Mutations in an antibody Fv designed against CutA

The target was the bacterial divalent-cation tolerance protein CutA.

Target sequence: MTYLVVLVTAKDVREAKRISRLIVEKKLAACCNILSGVRSIYRWEGKVCEGREALLVIKTRRELFRPLEKEIRRVHSYRVPEIIALPLEKGSPAYLDWLSSVTRPLKRRLG

Starting Fv, with heavy (H:) and light (L:) chains each numbered sequentially: VH: QVQLQQSGTELVMPGASVKMSCKASGYTFTNADIHWVKQRPGQGLEWIGSIDPYFLETSHNEKFKGKATLTVDESSSTAYMQLSSLTSEDSAVYFCSRAEDFTLVMAYWGQGTSVTVSS VL: DIVLTQSPAILSVSPGERVSFSCRASQNVHTFLHWYQQRTNESPRLIIKYATTLQSGIPSRFSGSGSGTDFTLSINSVESEDIADYYCQQHGPNADTFGGGTKLELK

In silico complex, binder last:
Amino acid sequence: MTYLVVLVTAKDVREAKRISRLIVEKKLAACCNILSGVRSIYRWEGKVCEGREALLVIKTRRELFRPLEKEIRRVHSYRVPEIIALPLEKGSPAYLDWLSSVTRPLKRRLG
Amino acid sequence: QVQLQQSGTELVMPGASVKMSCKASGYTFTNADIHWVKQRPGQGLEWIGSIDPYFLETSHNEKFKGKATLTVDESSSTAYMQLSSLTSEDSAVYFCSRAEDFTLVMAYWGQGTSVTVSS
Amino acid sequence: DIVLTQSPAILSVSPGERVSFSCRASQNVHTFLHWYQQRTNESPRLIIKYATTLQSGIPSRFSGSGSGTDFTLSINSVESEDIADYYCQQHGPNADTFGGGTKLELK
């Protein structure tokens, strides 16, 4: 069983909550942590820009990444939102068992 | 059990300010947003804004920016709304509401605070 | 702001009839659309959340449908206790808004 930590930026906490609630309710993620006050420094139109955002730290199963990404993109206010994943190399067994138990099974399509 | 107890009726003069309270109980105060909603006599519901008591961030209906100021006091589990520069258009019932578990949806409502701006 | 337009302003029905309330959003609100009931001199009461999900404790005669811009609240057999004003509400990226409401009357 392989797990991911998915990082998503949102324009503010209000948006982060909208996204977090939706993906957890649909069992696309087990948990979302929301951090406010994220200072973003990035390149845009040939210069370095700054902004303030919120960060979602999402825990889910690897096979759920694509449906998770699709749902986030559907409701995200950004045209090209930051949605990136890191493999969860190790976790406590009880936590990972819980993570699997609260996320939906993905039906395989053979063909 | 979630309860939101709002402060009592206010009779105020035009041009004054009023500050009303919404005391929450039955849950961890910082776990849910507090919303404020206006309803003038015989009229519909109008969202004023909300405050996140954990992150201390607010959202406002543009119409109420500069009119309504939203604050919280975590130690007393109380949300406040101050209305400034009162006119007769501000005479209304004002509700506070708390979001339900894992949603931003207004599921728990206070009884309302009636504000009358005397002419 | 996202404008929610409710129609009609008043619905008059007989007990036991099916009734539908319409809410149209000026922009795509996805499924972030909720329905409230408010009886005379009472606080609003959440009845449907996220377009289709029945709130705990609300009778099963209530149902919601729609997504995007067109939403419907239905009562499949109206009872006298359902006499109230009904509001739709959305929570978009910037602000919440309510529709203007629909009054349900019995005849």

All structures and effects described here were computed, not measured.

The first design carried H:A99→S, at a CDR-H3 alanine with no stable contact to the target. With this mutation, predicted affinity held about steady. The serine made no stable contact either, and the starting Fv remained the baseline, the best design so far.

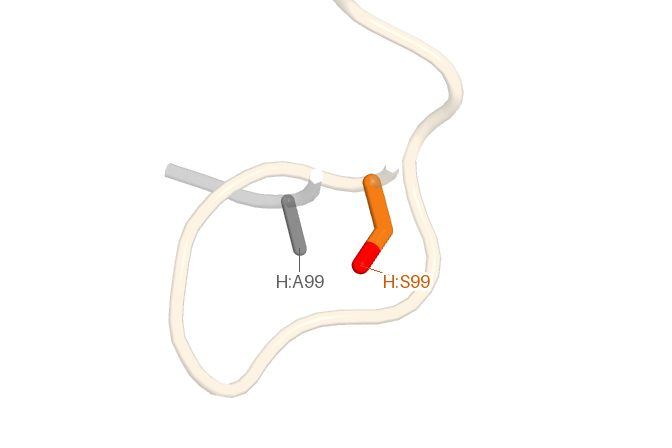
H:A99→S, with no target residue near enough to draw; close-ups show old side chains in gray, new ones in orange and target residues in blue. Here and below, any dashes link polar atoms that lie close in one sampled model; the description keeps to bonds found in a majority of the models.

H:A32→G and L:T31→E came together. H:A32 in CDR-H1 had no lasting target contact, while L:T31 in CDR-L1 grazed R74 (residues without a prefix are the target's). Next to the baseline, this variant was predicted to bind better, and both mutations were kept. H:G32 made no contact, but L:E31 formed a salt bridge with R74. That charge pair was the likelier cause, though this design could not separate the mutations.

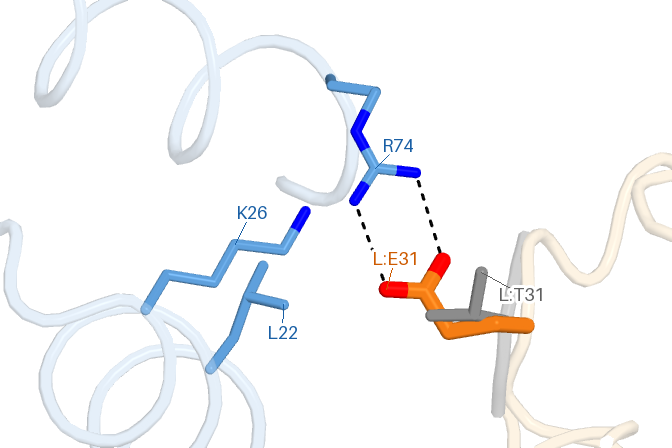
L:T31→E with target residues L22, K26 and R74.

L:H91→E replaced a CDR-L3 histidine that rested against the helix residue R18. The model said it strengthened the interface, and it joined the baseline. L:E91 made a salt bridge and a backbone hydrogen bond with R18, while H:L104 left K17 and gained contact with R14. A carboxylate probably suited this arginine-rich patch better than a largely neutral ring.

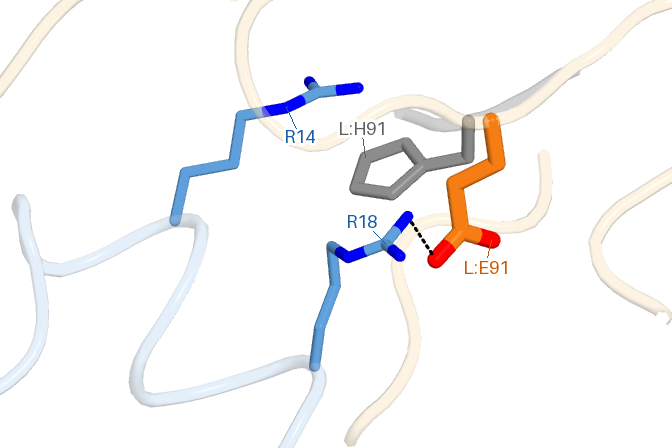
L:H91→E with target residues R14 and R18.

H:L104→H was paired with L:E31→N. The CDR-H3 leucine lay against R14 and R18, and the glutamate bridged to R74. Predicted affinity fell sharply, and the baseline stood. H:H104 hydrogen-bonded to R14 but left R18, L:N31 had no stable contact, and the L:E91–R18 salt bridge disappeared. New hydrogen bonds, including one from L:H30 to R74, apparently could not replace the lost charge pairs.

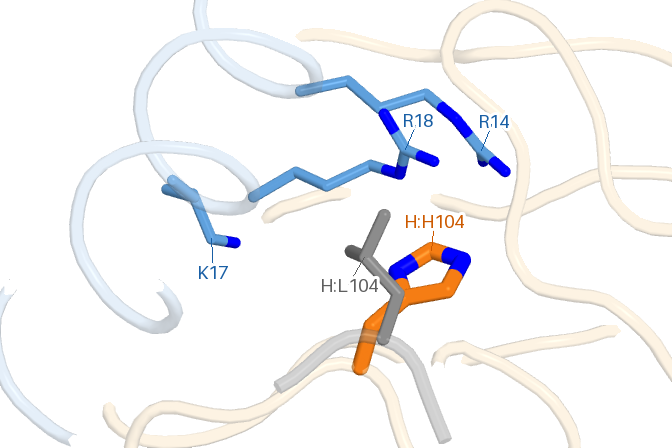
H:L104→H with target residues R14, K17 and R18.

L:Y50→F removed the hydroxyl from a CDR-L2 tyrosine that only brushed R21. The variant was expected to bind about as well as the baseline and was not kept. The phenylalanine made no lasting contact, suggesting that the light touch on R21 had mattered little.

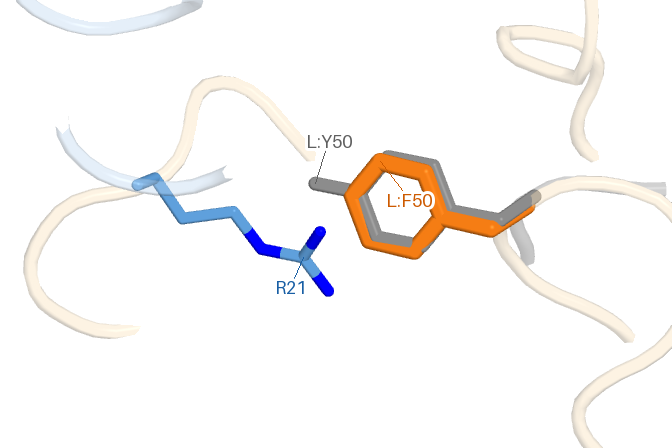
L:Y50→F with target residue R21.

H:F55→R came with L:G92→S. The CDR-H2 phenylalanine sat on V13, I34 and S36, and the CDR-L3 glycine hydrogen-bonded to R14 through its backbone. The modelled interface weakened greatly, so neither was kept. H:R55 still met V13 and I34 and bonded to the I34 backbone, but brought a positive charge close to K17. L:S92 retained the bond to R14, while L:P93 lost its backbone bond to K11. Repulsion from K17 was plausible, but either mutation could have contributed.

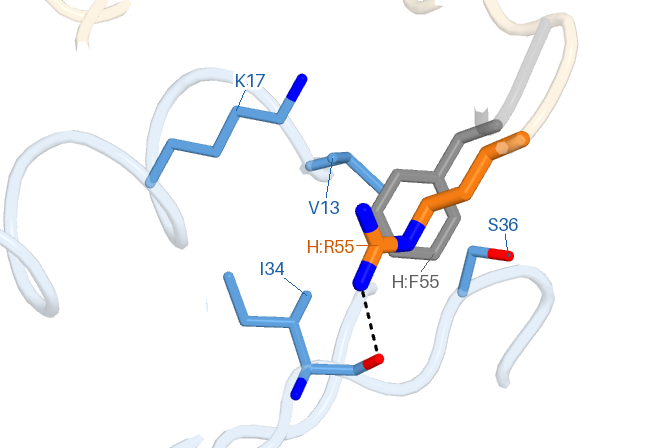
H:F55→R with target residues V13, K17, I34 and S36.

L:E31→S and L:G92→S together changed the salt-bridge partner of R74 and the glycine bonded to R14. Computed affinity dropped, leaving the baseline in place. L:S92 again held R14, but L:S31 had no stable contact, and R18 lost both its salt bridge to L:E91 and its contact with H:L104. New contacts from L:H30 to R74 and L:P93 to R18 seemed not to compensate.

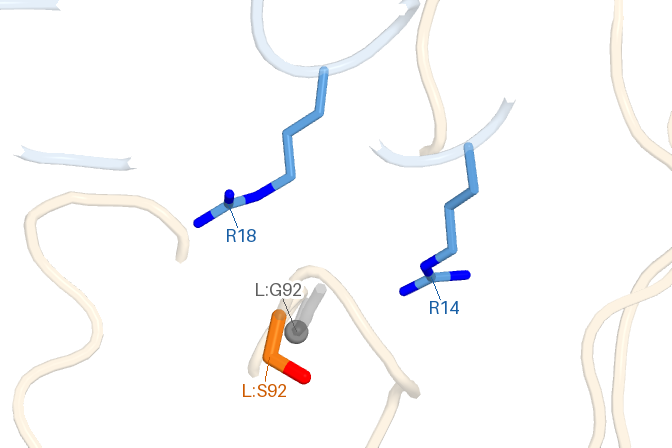
L:G92→S with target residues R14 and R18.

L:E31→S was then tried alone on the glutamate paired with R74. This variant was predicted to bind worse than the baseline and was dropped. The serine made no lasting contact, and although L:H30 gained a hydrogen bond to R74, that was probably a poor substitute for the salt bridge.

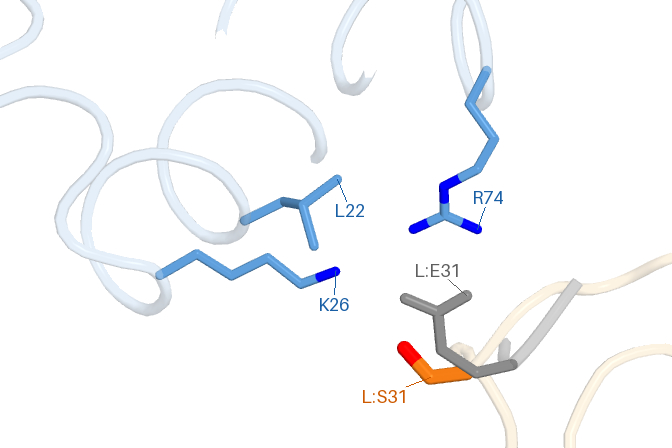
L:E31→S with target residues L22, K26 and R74.

H:L104→H was also tried alone, replacing the leucine against R14 and R18. The model said it weakened the interface, and the leucine stayed. The histidine touched only R14, and the L:E91–R18 salt bridge was again lost. Leucine may have helped hold R18 in position for that pairing.

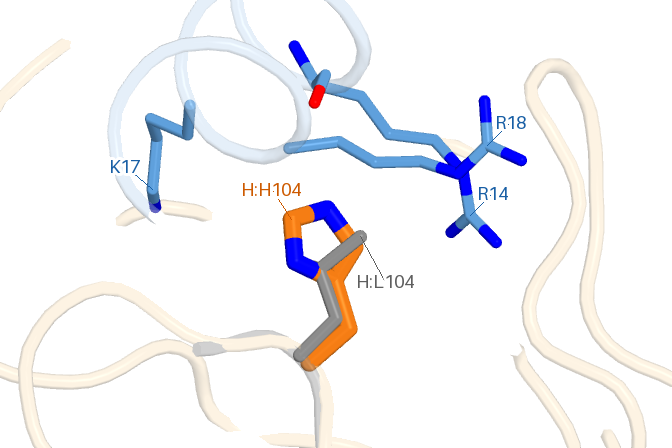
H:L104→H with target residues R14, K17 and R18.

H:S59→D and L:Y50→E changed a CDR-H2 serine that skimmed R14 and the tyrosine at the edge of R21. Predicted affinity fell steeply, and both were discarded. H:D59 ended up near D12 and L:E50 near E25, while R18 lost its contact with H:L104 and its salt bridge to L:E91. Each new acid faced a target acid, so repulsion was a likely cause, though their shares were unknown.

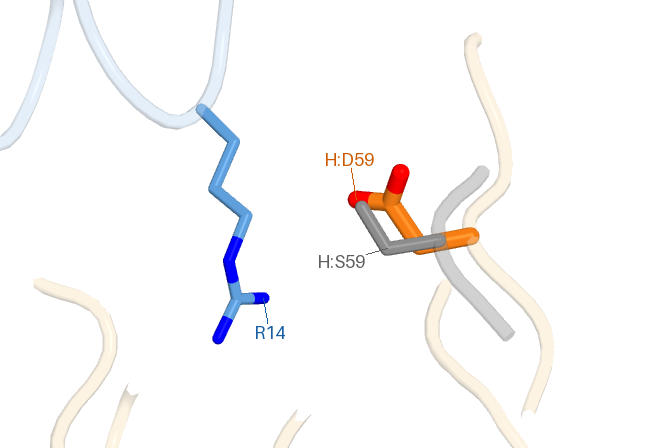
H:S59→D with target residue R14.

L:G92→Y put a large side chain on the glycine whose backbone bonded to R14. Compared with the baseline, the variant was predicted to bind better, and it became the new baseline. The tyrosine lay against R18 and V75 and hydrogen-bonded to the backbone of V75 and H76. Around it, L:E91 and L:P93 gained backbone bonds to R14 and R18 respectively, hydrogen bonds to K11 were lost, and H:L104 left R18. The ring probably filled space that glycine had left empty, with its hydroxyl anchoring it.

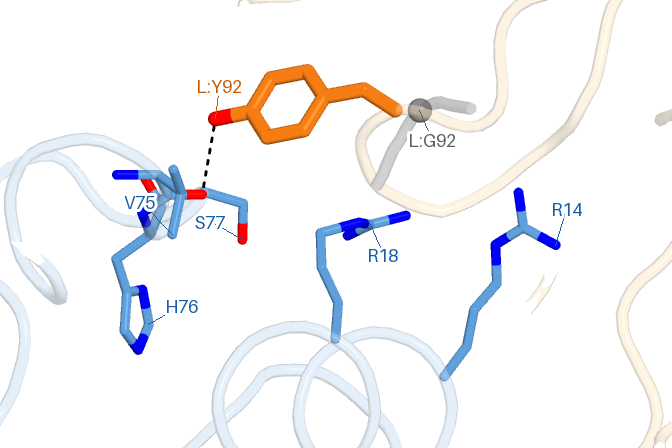
L:G92→Y with target residues R14, R18, V75, H76 and S77.

L:A95→I enlarged a CDR-L3 alanine in slight contact with R14. The modelled interface was about as strong as before, and the baseline was unchanged. Isoleucine also just grazed R14, so the extra bulk seemed to find little to hold. A salt bridge from H:E57 to R52 appeared elsewhere without clear benefit.

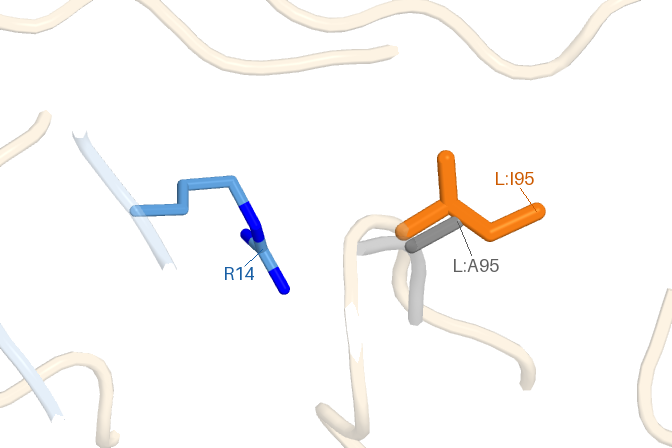
L:A95→I with target residue R14.

L:E31→T and L:Y92→S replaced the glutamate paired with R74 and the tyrosine spanning R18, V75 and H76. Computed affinity fell a long way, and the baseline stood. L:T31 made no stable contact, and L:S92 offered only a backbone bond to R14. Neighbouring CDR-L3 contacts rearranged, with L:P93 bonding to K11 and R14 instead of R18. Losing the salt bridge and the ring together probably explained the size of the drop.

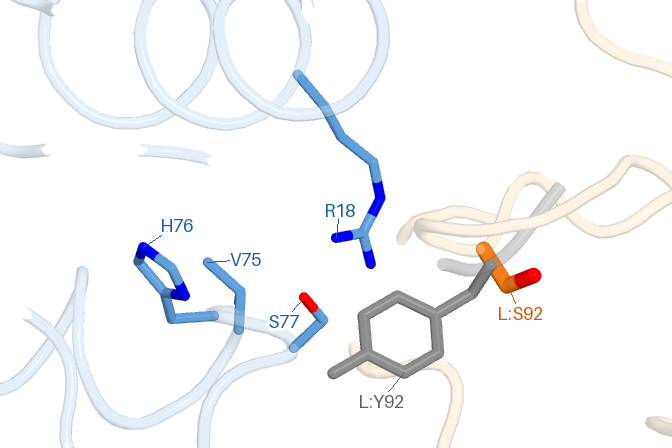
L:Y92→S with target residues R18, V75, H76 and S77.

L:Y92→L changed only the tyrosine that met R18, V75 and H76. The variant was expected to bind worse than the baseline and was set aside. Leucine still touched R18 but lost V75 and the bonds to the target backbone, and L:P93 and L:N94 lost contacts too. Hydrophobic bulk alone seemed insufficient without tyrosine's reach and hydroxyl.

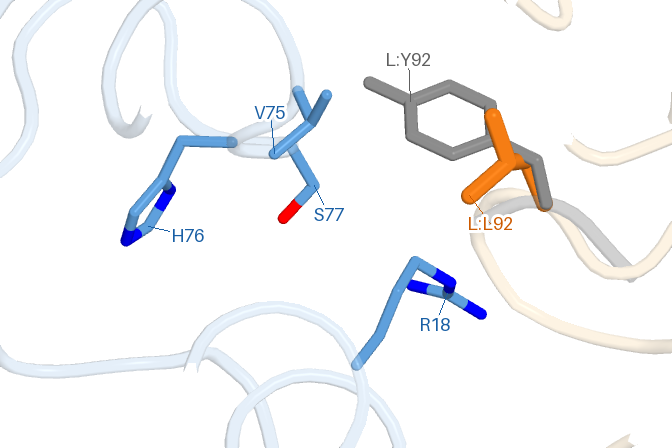
L:Y92→L with target residues R18, V75, H76 and S77.

L:E31→T alone restored the starting residue opposite R74, in place of the bridging glutamate. The model said this weakened the interface, so the glutamate stayed. Threonine made no lasting contact. The result supported L:T31→E as a source of the gain first seen alongside H:A32→G.

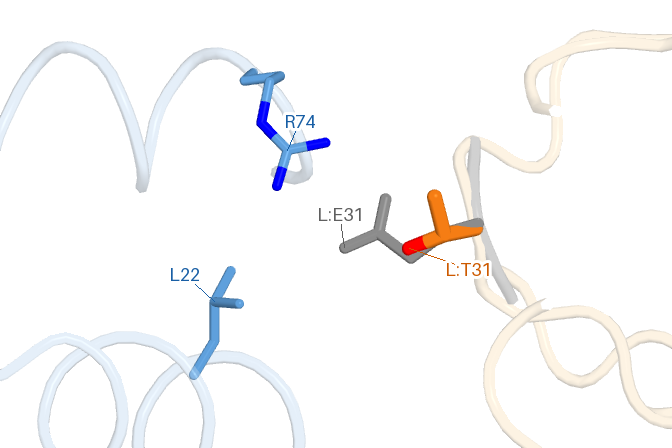
L:E31→T with target residues L22 and R74.

H:F55→N replaced the ring on V13, I34 and S36 with a small amide. Predicted affinity declined, and the mutation was not kept. Asparagine only brushed V13 and S36 and no longer reached I34. As in the design carrying arginine here, a polar side chain seemed a poor match for this largely nonpolar patch.

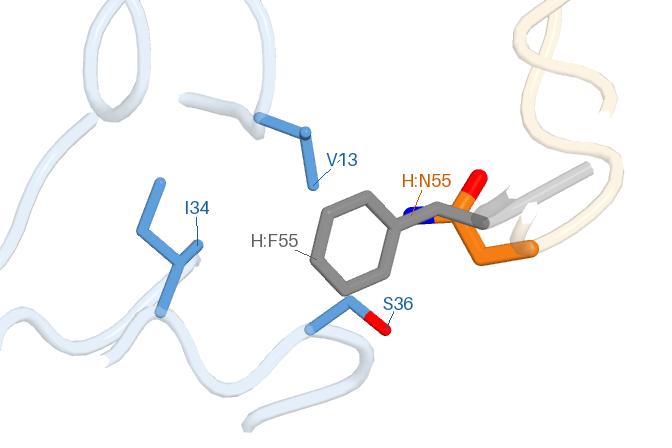
H:F55→N with target residues V13, I34 and S36.

H:T103→D altered a CDR-H3 threonine resting on R21. The variant was predicted to bind about as well as the baseline, which was retained. Aspartate kept the contact and added a salt bridge to R21, and H:E57 and H:L104 also gained contacts. The contacts did not explain the lack of improvement.

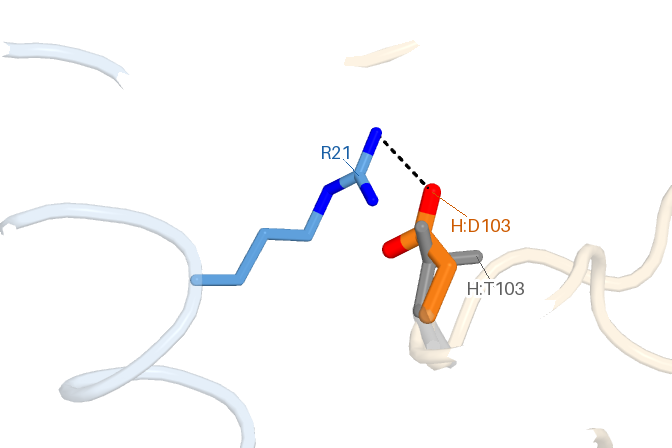
H:T103→D with target residue R21.

L:A95→S added a hydroxyl to the alanine at the fringe of R14. The modelled interface held at about the same strength, and the alanine stayed. Serine, like isoleucine, made only slight contact with R14, suggesting a tolerant position.

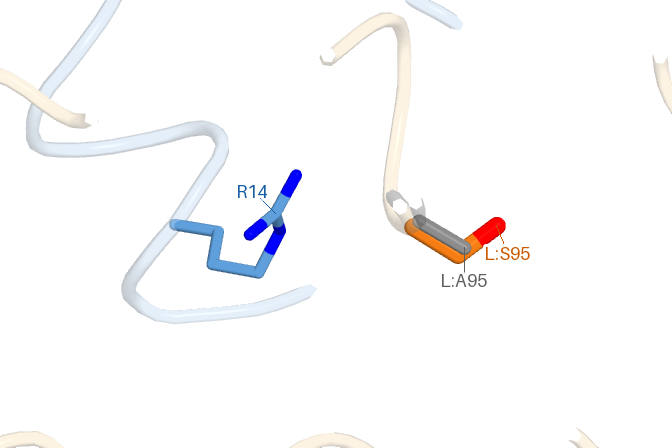
L:A95→S with target residue R14.

The best design overall carried H:A32→G, L:T31→E, L:H91→E and L:G92→Y. It was predicted to bind far better than the starting Fv, with a confidently modelled interface.

Final Fv: VH: QVQLQQSGTELVMPGASVKMSCKASGYTFTNGDIHWVKQRPGQGLEWIGSIDPYFLETSHNEKFKGKATLTVDESSSTAYMQLSSLTSEDSAVYFCSRAEDFTLVMAYWGQGTSVTVSS VL: DIVLTQSPAILSVSPGERVSFSCRASQNVHEFLHWYQQRTNESPRLIIKYATTLQSGIPSRFSGSGSGTDFTLSINSVESEDIADYYCQQEYPNADTFGGGTKLELK

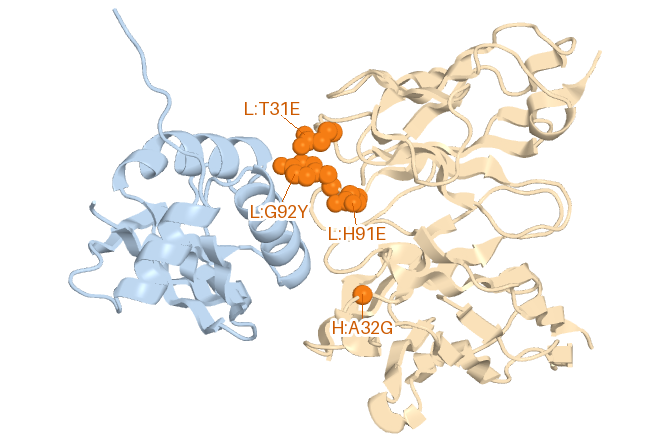
The final complex, with the target in pale blue, the binder in pale orange and side chains that differ from the start as orange spheres.

The predictions favored acids placed directly against CutA's basic helix residues: glutamate at L:31 for R74 and at L:91 for R18. H:D33 and H:D52 paired with K17, and L:D96 with R14, though these were never varied. The predictions also favored tyrosine at L:92, reaching R18, V75 and the H76 backbone, phenylalanine at H:55 over V13, I34 and S36, and leucine rather than histidine at H:104 beside R14.

They disfavored neutral polar residues at L:31 and smaller replacements for the rings at L:92 and H:55. Designs placing acids near D12 and E25, or arginine near K17, fared much worse, although only paired mutations tested this. An added salt bridge to R21 brought no clear predicted gain, and neither did the changes tried at H:99 and L:95.